Side-chain swaps in a minibinder against a response regulatory domain

The surface covered by the binder was a largely hydrophobic stretch of strands, bordered by helices and loops, on the response regulatory domain of protein-glutamate methylesterase/protein-glutamine glutaminase 2 from Albidiferax ferrireducens. A 93-residue minibinder met it with an N-terminal loop and its first and third helices. No measurements entered this account, and every structure and outcome was computed.

Target sequence: MVVDDSAVVRQVVAGLLADDPAIEVIAAVADPILAIARMKVQWPDVFVLDIEMPRMDGITFLKKIMAERPTPVVICSTLTEKGAQTSMAALSAGAVAIITKPKLGLKQFLVDASDD

Starting binder sequence: GKYDLDDKADKEKIRAALKVADIILKYLADQIKNEDSEDSKEAVRAYRNFKKAYEALLASDEGFEEDFREIQKNTVEFYNAMIRRHQRLLRAQ

Co-folded model of the target and the binder:
Amino acid sequence: MVVDDSAVVRQVVAGLLADDPAIEVIAAVADPILAIARMKVQWPDVFVLDIEMPRMDGITFLKKIMAERPTPVVICSTLTEKGAQTSMAALSAGAVAIITKPKLGLKQFLVDASDD
Amino acid sequence: GKYDLDDKADKEKIRAALKVADIILKYLADQIKNEDSEDSKEAVRAYRNFKKAYEALLASDEGFEEDFREIQKNTVEFYNAMIRRHQRLLRAQ
């Protein structure tokens, strides 16, 4: 399951994982409330979790997963000092790995050009 | 709540999650592999070290904890190199 508030990040990550026939992306959701609802329907084998979501502390959500049903979490974080500190805390709380959010160069470029 | 690194079921869960991480890290490393900068070279090196430890972890249960720790170390090194690269690019604009 992919949990990230960026539609482009969800799309890129889901697309990368879908190319591997051993991996099924059962859900890609914008926030933890939607993630919790989908977990009740089908508990995923792996989460890709945005640590810096606006409505819920990503560490709190990670700890909830580990307390209810220990499931491996790959942390996805922004390229900031705060993101780095939060990602270290996530590893201490039981996350298995950290990744950076995939580059959105073409979409970011188009957004910047359209602001003219 | 943490994994027991001596438990076979937890090892398989970790292996599955590391496959997901490998796919995404490979994509990110491939995006920068031809850049001629120190921080980009550090990130690519960190991915290669991650991949080496990941392949060792897949091949055998022997040394699993050591390989897992090396994997985590290299994901952190990759992330930090990408932060330095990002900061450099912002300054260049």

Each design was made from, and compared with, the best design up to that point, called the reference. The starting binder was the first reference, and all swaps were in the binder.

The first design carried I83S in helix 3, where the isoleucine had rested on Leu79 in a target loop. Taken alone, the swap was predicted to leave binding about as tight as in the reference, which was kept. The serine only grazed Leu79, and binder Tyr79 lost a hydrogen bond to the backbone of target Gly83. The isoleucine's hydrophobic contact therefore seemed to contribute little.

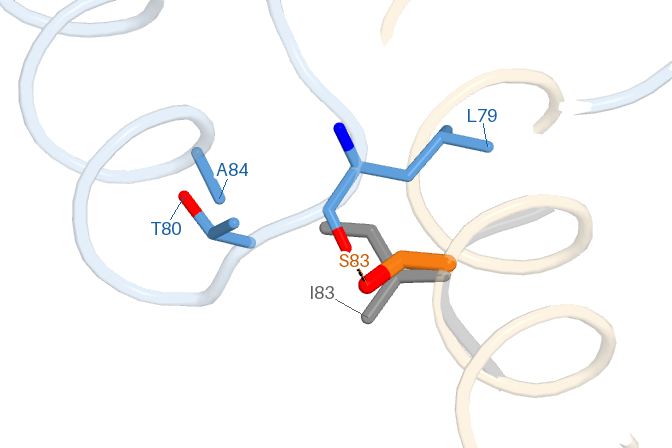
The I83S swap near target Leu79, Thr80 and Ala84, with the old side chain in gray, the new one in orange and target residues in blue. Here and below, any dashes link polar atoms that lie close in one sampled model; some don't hold up in repeat predictions, and the text doesn't count them.

The next design combined K19R and L28G in helix 1. Lys19 had formed a salt bridge with target Asp20 and touched target Ile23, while Leu28 had lain against target Thr100 and Pro102. Relative to the reference, predicted affinity was lowered, and the pair was dropped. Arginine kept the salt bridge without the Ile23 contact, and glycine scarcely reached Pro102. The binder shifted, bringing its Lys13 near the like charge of target Arg69 and breaking the hydrogen bond from its Gln72 to the backbone of target Ala95. Glycine removes packing and tends to destabilize helices, making L28G a plausible cause, although it was not tested separately.

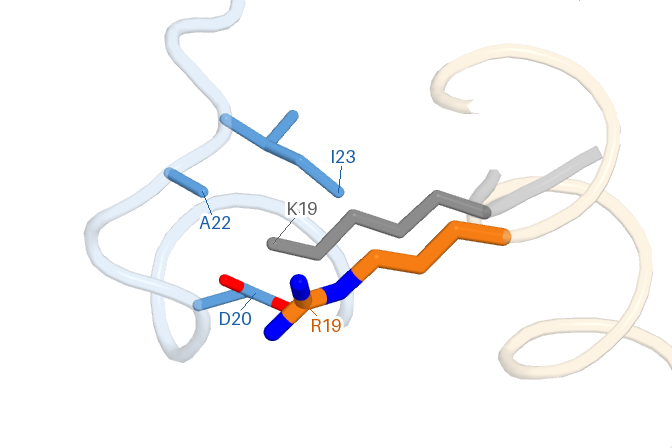
The K19R swap beside target Asp20, Ala22 and Ile23.

K13R and K19L changed two lysines of helix 1, the first lying on target Pro72 and the second paired with target Asp20. For this variant, the interface was computed to bind about as well as before, so the reference stood. Arg13 still met Pro72, while Leu19 kept contact with target Ile23 and gave up the salt bridge. That charge pair appeared dispensable, though new contacts from binder Tyr3 to target Gly94 and Val96 may have offset its loss.

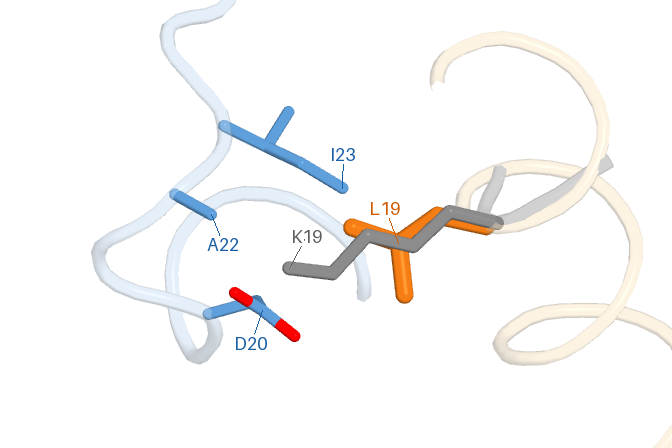
The K19L swap beside target Asp20, Ala22 and Ile23.

Q87R replaced a helix 3 glutamine that had no persistent contact with the target. On its own, it gave a binder expected to hold the target about as tightly as the reference, and it was not retained. The arginine found no lasting partner either, suggesting that this position lay outside the working interface.

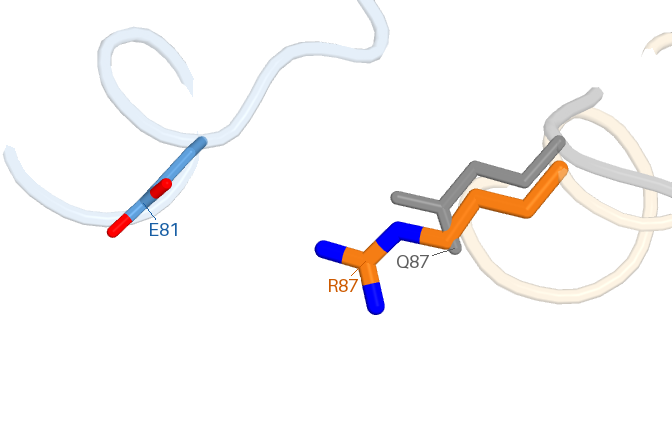
The Q87R swap, shown with target Glu81.

A21Y in helix 1 was paired with Q72D in helix 3. Ala21 had sat against target Val74, and Gln72 had hydrogen-bonded to the backbone of target Ala95 and Val96. Modelled affinity fell relative to the reference, and neither swap was kept. The binder could not be placed reliably, so no new contacts could be assigned. Tyrosine may have been too large for the alanine's space, and aspartate is shorter than glutamine and lacks its hydrogen-bond donor. Either swap or both could have been responsible.

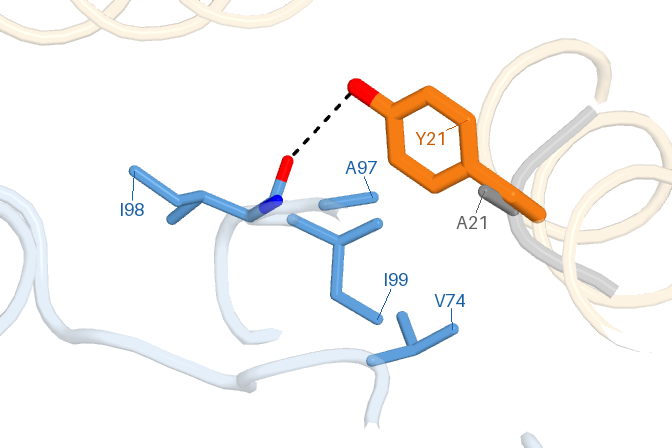
The A21Y swap with target Val74, Ala97, Ile98 and Ile99.

In the N-terminal loop, Y3W replaced a tyrosine that had nestled against target Met66, Pro70, Thr71 and Pro72 and hydrogen-bonded to the Thr71 backbone. The resulting interface was predicted to bind better, and this design became the reference. Tryptophan kept those packing partners, added target Val96 and bonded instead to the backbone of target Gly94. Binder Ile14, Ala17 and Leu18 also came into contact with Val96. The larger ring probably helped join the loop and helix 1 into one hydrophobic cluster around that valine.

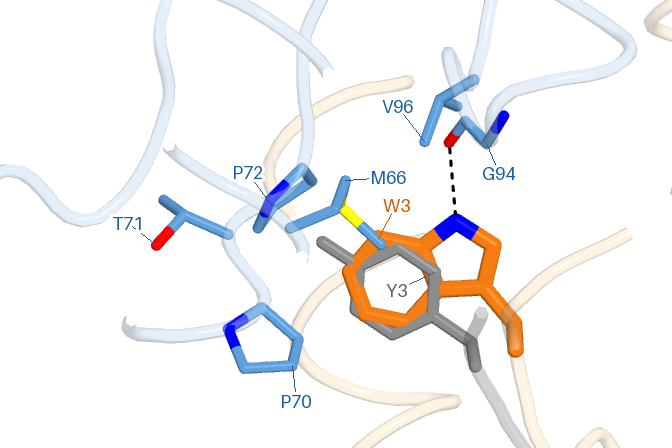
The Y3W swap among target Met66, Pro70, Thr71, Pro72, Gly94 and Val96.

Q72M exchanged the glutamine that bonded to the backbone of target Ala95 and Val96. With this swap alone, the binder was predicted to bind far less tightly than the reference, and the design was set aside. No dependable arrangement of the complex emerged. Methionine has a similar reach to glutamine but no amide, which suggested that the site needed hydrogen bonding more than bulk.

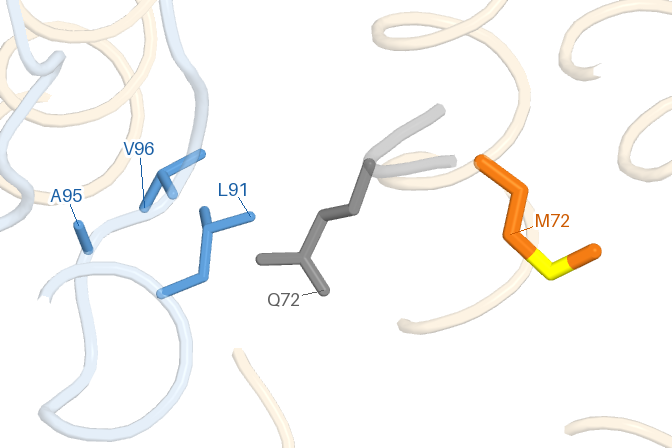
The Q72M variant laid onto the earlier design's pose, with target Leu91, Ala95 and Val96.

Q72L put a branched hydrocarbon in place of the same backbone-binding glutamine. Computed affinity dropped far below that of the reference, so Gln72 stayed. The binder's position was again uncertain. Leucine, like methionine and charged aspartate, cannot donate a side-chain hydrogen bond, and it may have left polar groups of the target backbone without a partner.

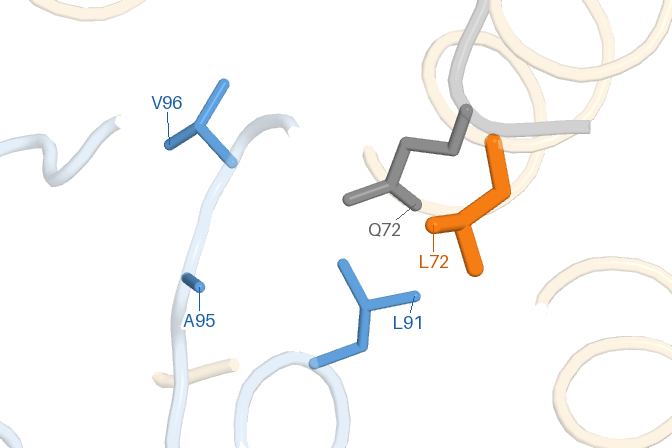
The Q72L swap with target Leu91, Ala95 and Val96.

K2P and I83R altered separate parts of the interface. In the reference, Lys2 of the N-terminal loop had touched target Met66, Ala93 and Gly94, and Ile83 had touched target Leu79. For this pair, the modelled interface bound better, and both swaps passed into a new reference. Proline kept the lysine's partners, while arginine extended from Leu79 to target Thr80, Glu81 and Ala84. Binder Tyr79 lost its hydrogen bonds to target Ser77 and Gly83. Proline may have stiffened the loop, and a long, positive side chain may have suited the surroundings of Glu81, but the gain could not be assigned to either.

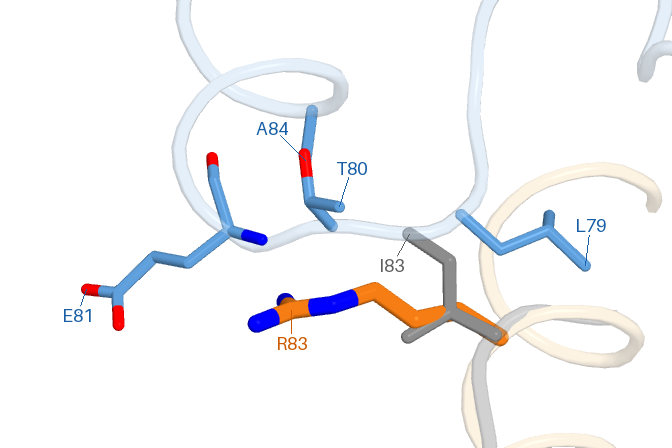
The I83R swap beside target Leu79, Thr80, Glu81 and Ala84.

A17I enlarged a helix 1 alanine that had faced target Val46, Pro72 and Val96. By itself, the swap was expected to make binding far weaker than in the reference, and it was rejected. Isoleucine reached target Val73 and Val74 as well, but binder Val20 lost target Val46, binder Ala21 lost Val74, and binder Gln72 lost its bond to target Ala95. The added bulk probably propped the helix away from the surface, gaining local contacts at its neighbors' expense.

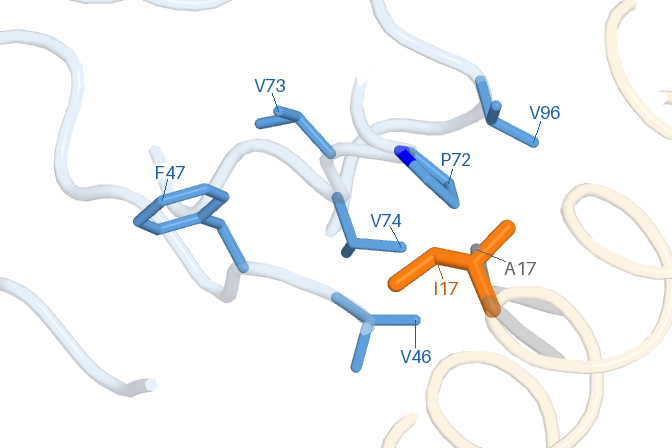
The A17I swap among target Val46, Phe47, Pro72, Val73, Val74 and Val96.

Farther along helix 1, I24S was combined with L28Y. Ile24 had contacted target Val48 and Ile99, and Leu28 had contacted target Thr100 and Pro102. Predicted affinity was neither clearly raised nor lowered, and the reference was unchanged. Serine retained only Ile99, whereas tyrosine kept the leucine's partners and added a hydrogen bond to the Thr100 backbone. A loss at one site may have balanced a gain at the other, or both swaps may have mattered little.

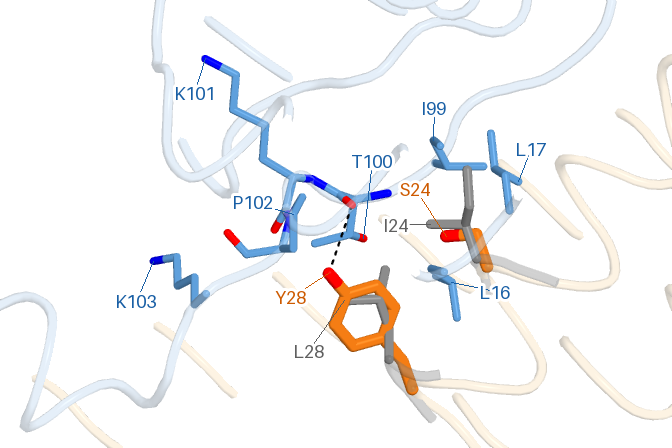
The L28Y and I24S swaps with target Leu16, Leu17, Ile99, Thr100, Lys101, Pro102 and Lys103.

M82L replaced a helix 3 methionine that had leaned on target Thr100. In the prediction, this interface bound much like that of the reference, and the swap was not carried forward. Leucine met target Leu79 instead. Hydrophobic contacts appeared elsewhere with target Pro102, Leu106 and Leu110, while binder Arg83 no longer packed against target Thr80. Either nonpolar side chain seemed acceptable here.

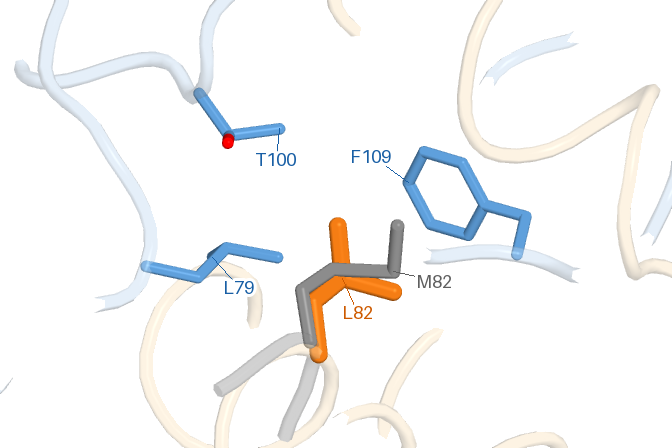
The M82L swap near target Leu79, Thr100 and Phe109.

A17T introduced a small, branched, polar residue where alanine had met target Val46, Pro72 and Val96. Taken alone, it was predicted to bind less tightly than the reference and was discarded. Threonine kept the same partners, but binder Trp3 lost Val96 and binder Val20 lost Val46. Milder crowding than with isoleucine was a likely reason, perhaps compounded by a hydroxyl in nonpolar surroundings.

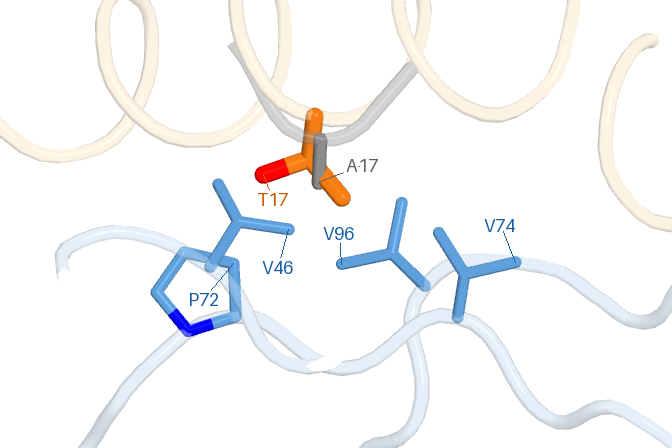
The A17T swap among target Val46, Pro72, Val74 and Val96.

A17G removed the methyl group that had contacted target Val46, Pro72 and Val96. Relative to the reference, computed affinity was raised, and this design took its place. Glycine only brushed those residues and target Val74. Binder Lys13 gained a hydrogen bond to the backbone of target Pro70, while binder Gln72 lost its bond to Val96 but kept the one to target Ala95. Together with the isoleucine and threonine results, this suggested that less bulk let the helix settle more comfortably, outweighing the usual cost of a helical glycine.

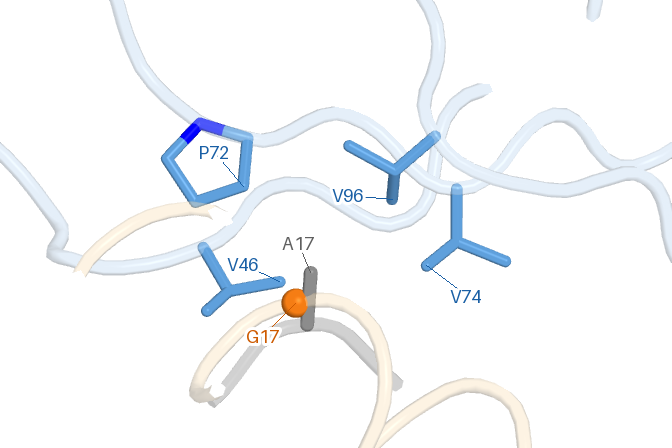
The A17G swap among target Val46, Pro72, Val74 and Val96.

K19R was then made singly, at the lysine that paired with target Asp20 and touched target Ile23. This variant's interface was predicted to bind essentially no differently, and lysine was retained. Arginine preserved both interactions, as expected of a similarly long, positive residue. The result pointed toward L28G as the liability in the earlier pair, although the reference had since changed.

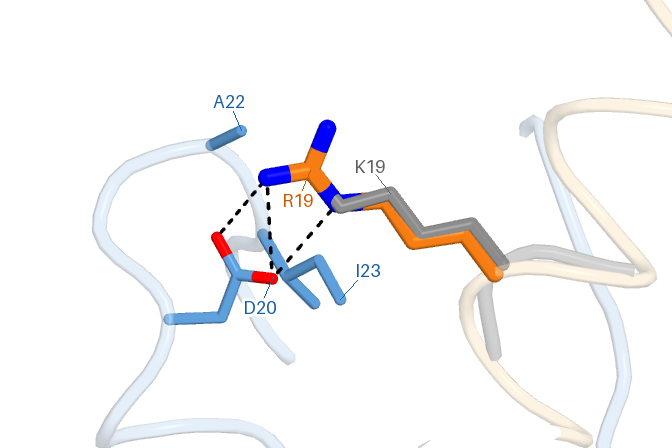
The K19R swap with target Asp20, Ala22 and Ile23.

W3Y restored tyrosine where tryptophan had spanned target Met66, Pro70, Thr71, Pro72 and Val96 and bonded to the backbone of target Gly94. This single swap was expected to loosen binding relative to the reference, so tryptophan stayed. Tyrosine made only a hydrogen bond to the Thr71 backbone, while binder Pro2 lost target Ala93 and binder Ile14 lost Val96. This supported the inference that the larger ring organized the packing around it.

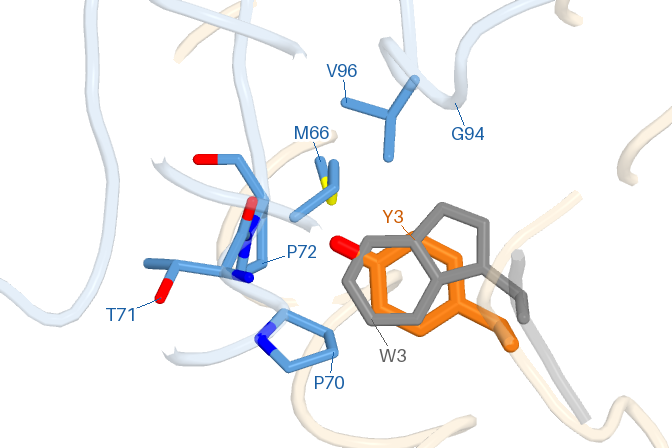
The W3Y swap among target Met66, Pro70, Thr71, Pro72, Gly94 and Val96.

The best design overall carried K2P, Y3W, A17G and I83R. It was predicted to bind far better than the starting binder, and its interface was modelled with confidence.

Final binder sequence: GPWDLDDKADKEKIRAGLKVADIILKYLADQIKNEDSEDSKEAVRAYRNFKKAYEALLASDEGFEEDFREIQKNTVEFYNAMRRRHQRLLRAQ

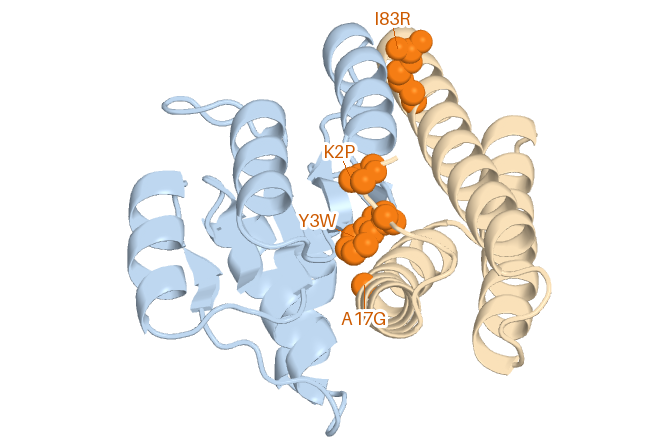
The whole final complex, with the target in pale blue, the binder in pale orange and the side chains that differ from the start as orange spheres.

The predictions favored a binder with tryptophan at position 3, spanning target Met66, Pro72 and Val96, glycine at the close approach of position 17, and glutamine at 72 to bond with the target backbone. Proline at 2 and arginine at 83 were favored as a pair. Around these, binder Ile14, Leu18 and Phe68 covered target Val96, the nonpolar binder residues Val20, Ala21, Ile24 and Leu25 lay on the strands, and binder Tyr79 engaged the loop around target Leu79, though none of these was varied alone. Positions 19, 82 and 87 tolerated the single swaps tried. The predictions argued against branched side chains at 17, nonpolar residues at 72 and tyrosine in place of Trp3 and, on the weaker evidence of paired swaps, against glycine at 28, a large ring at 21 and aspartate at 72.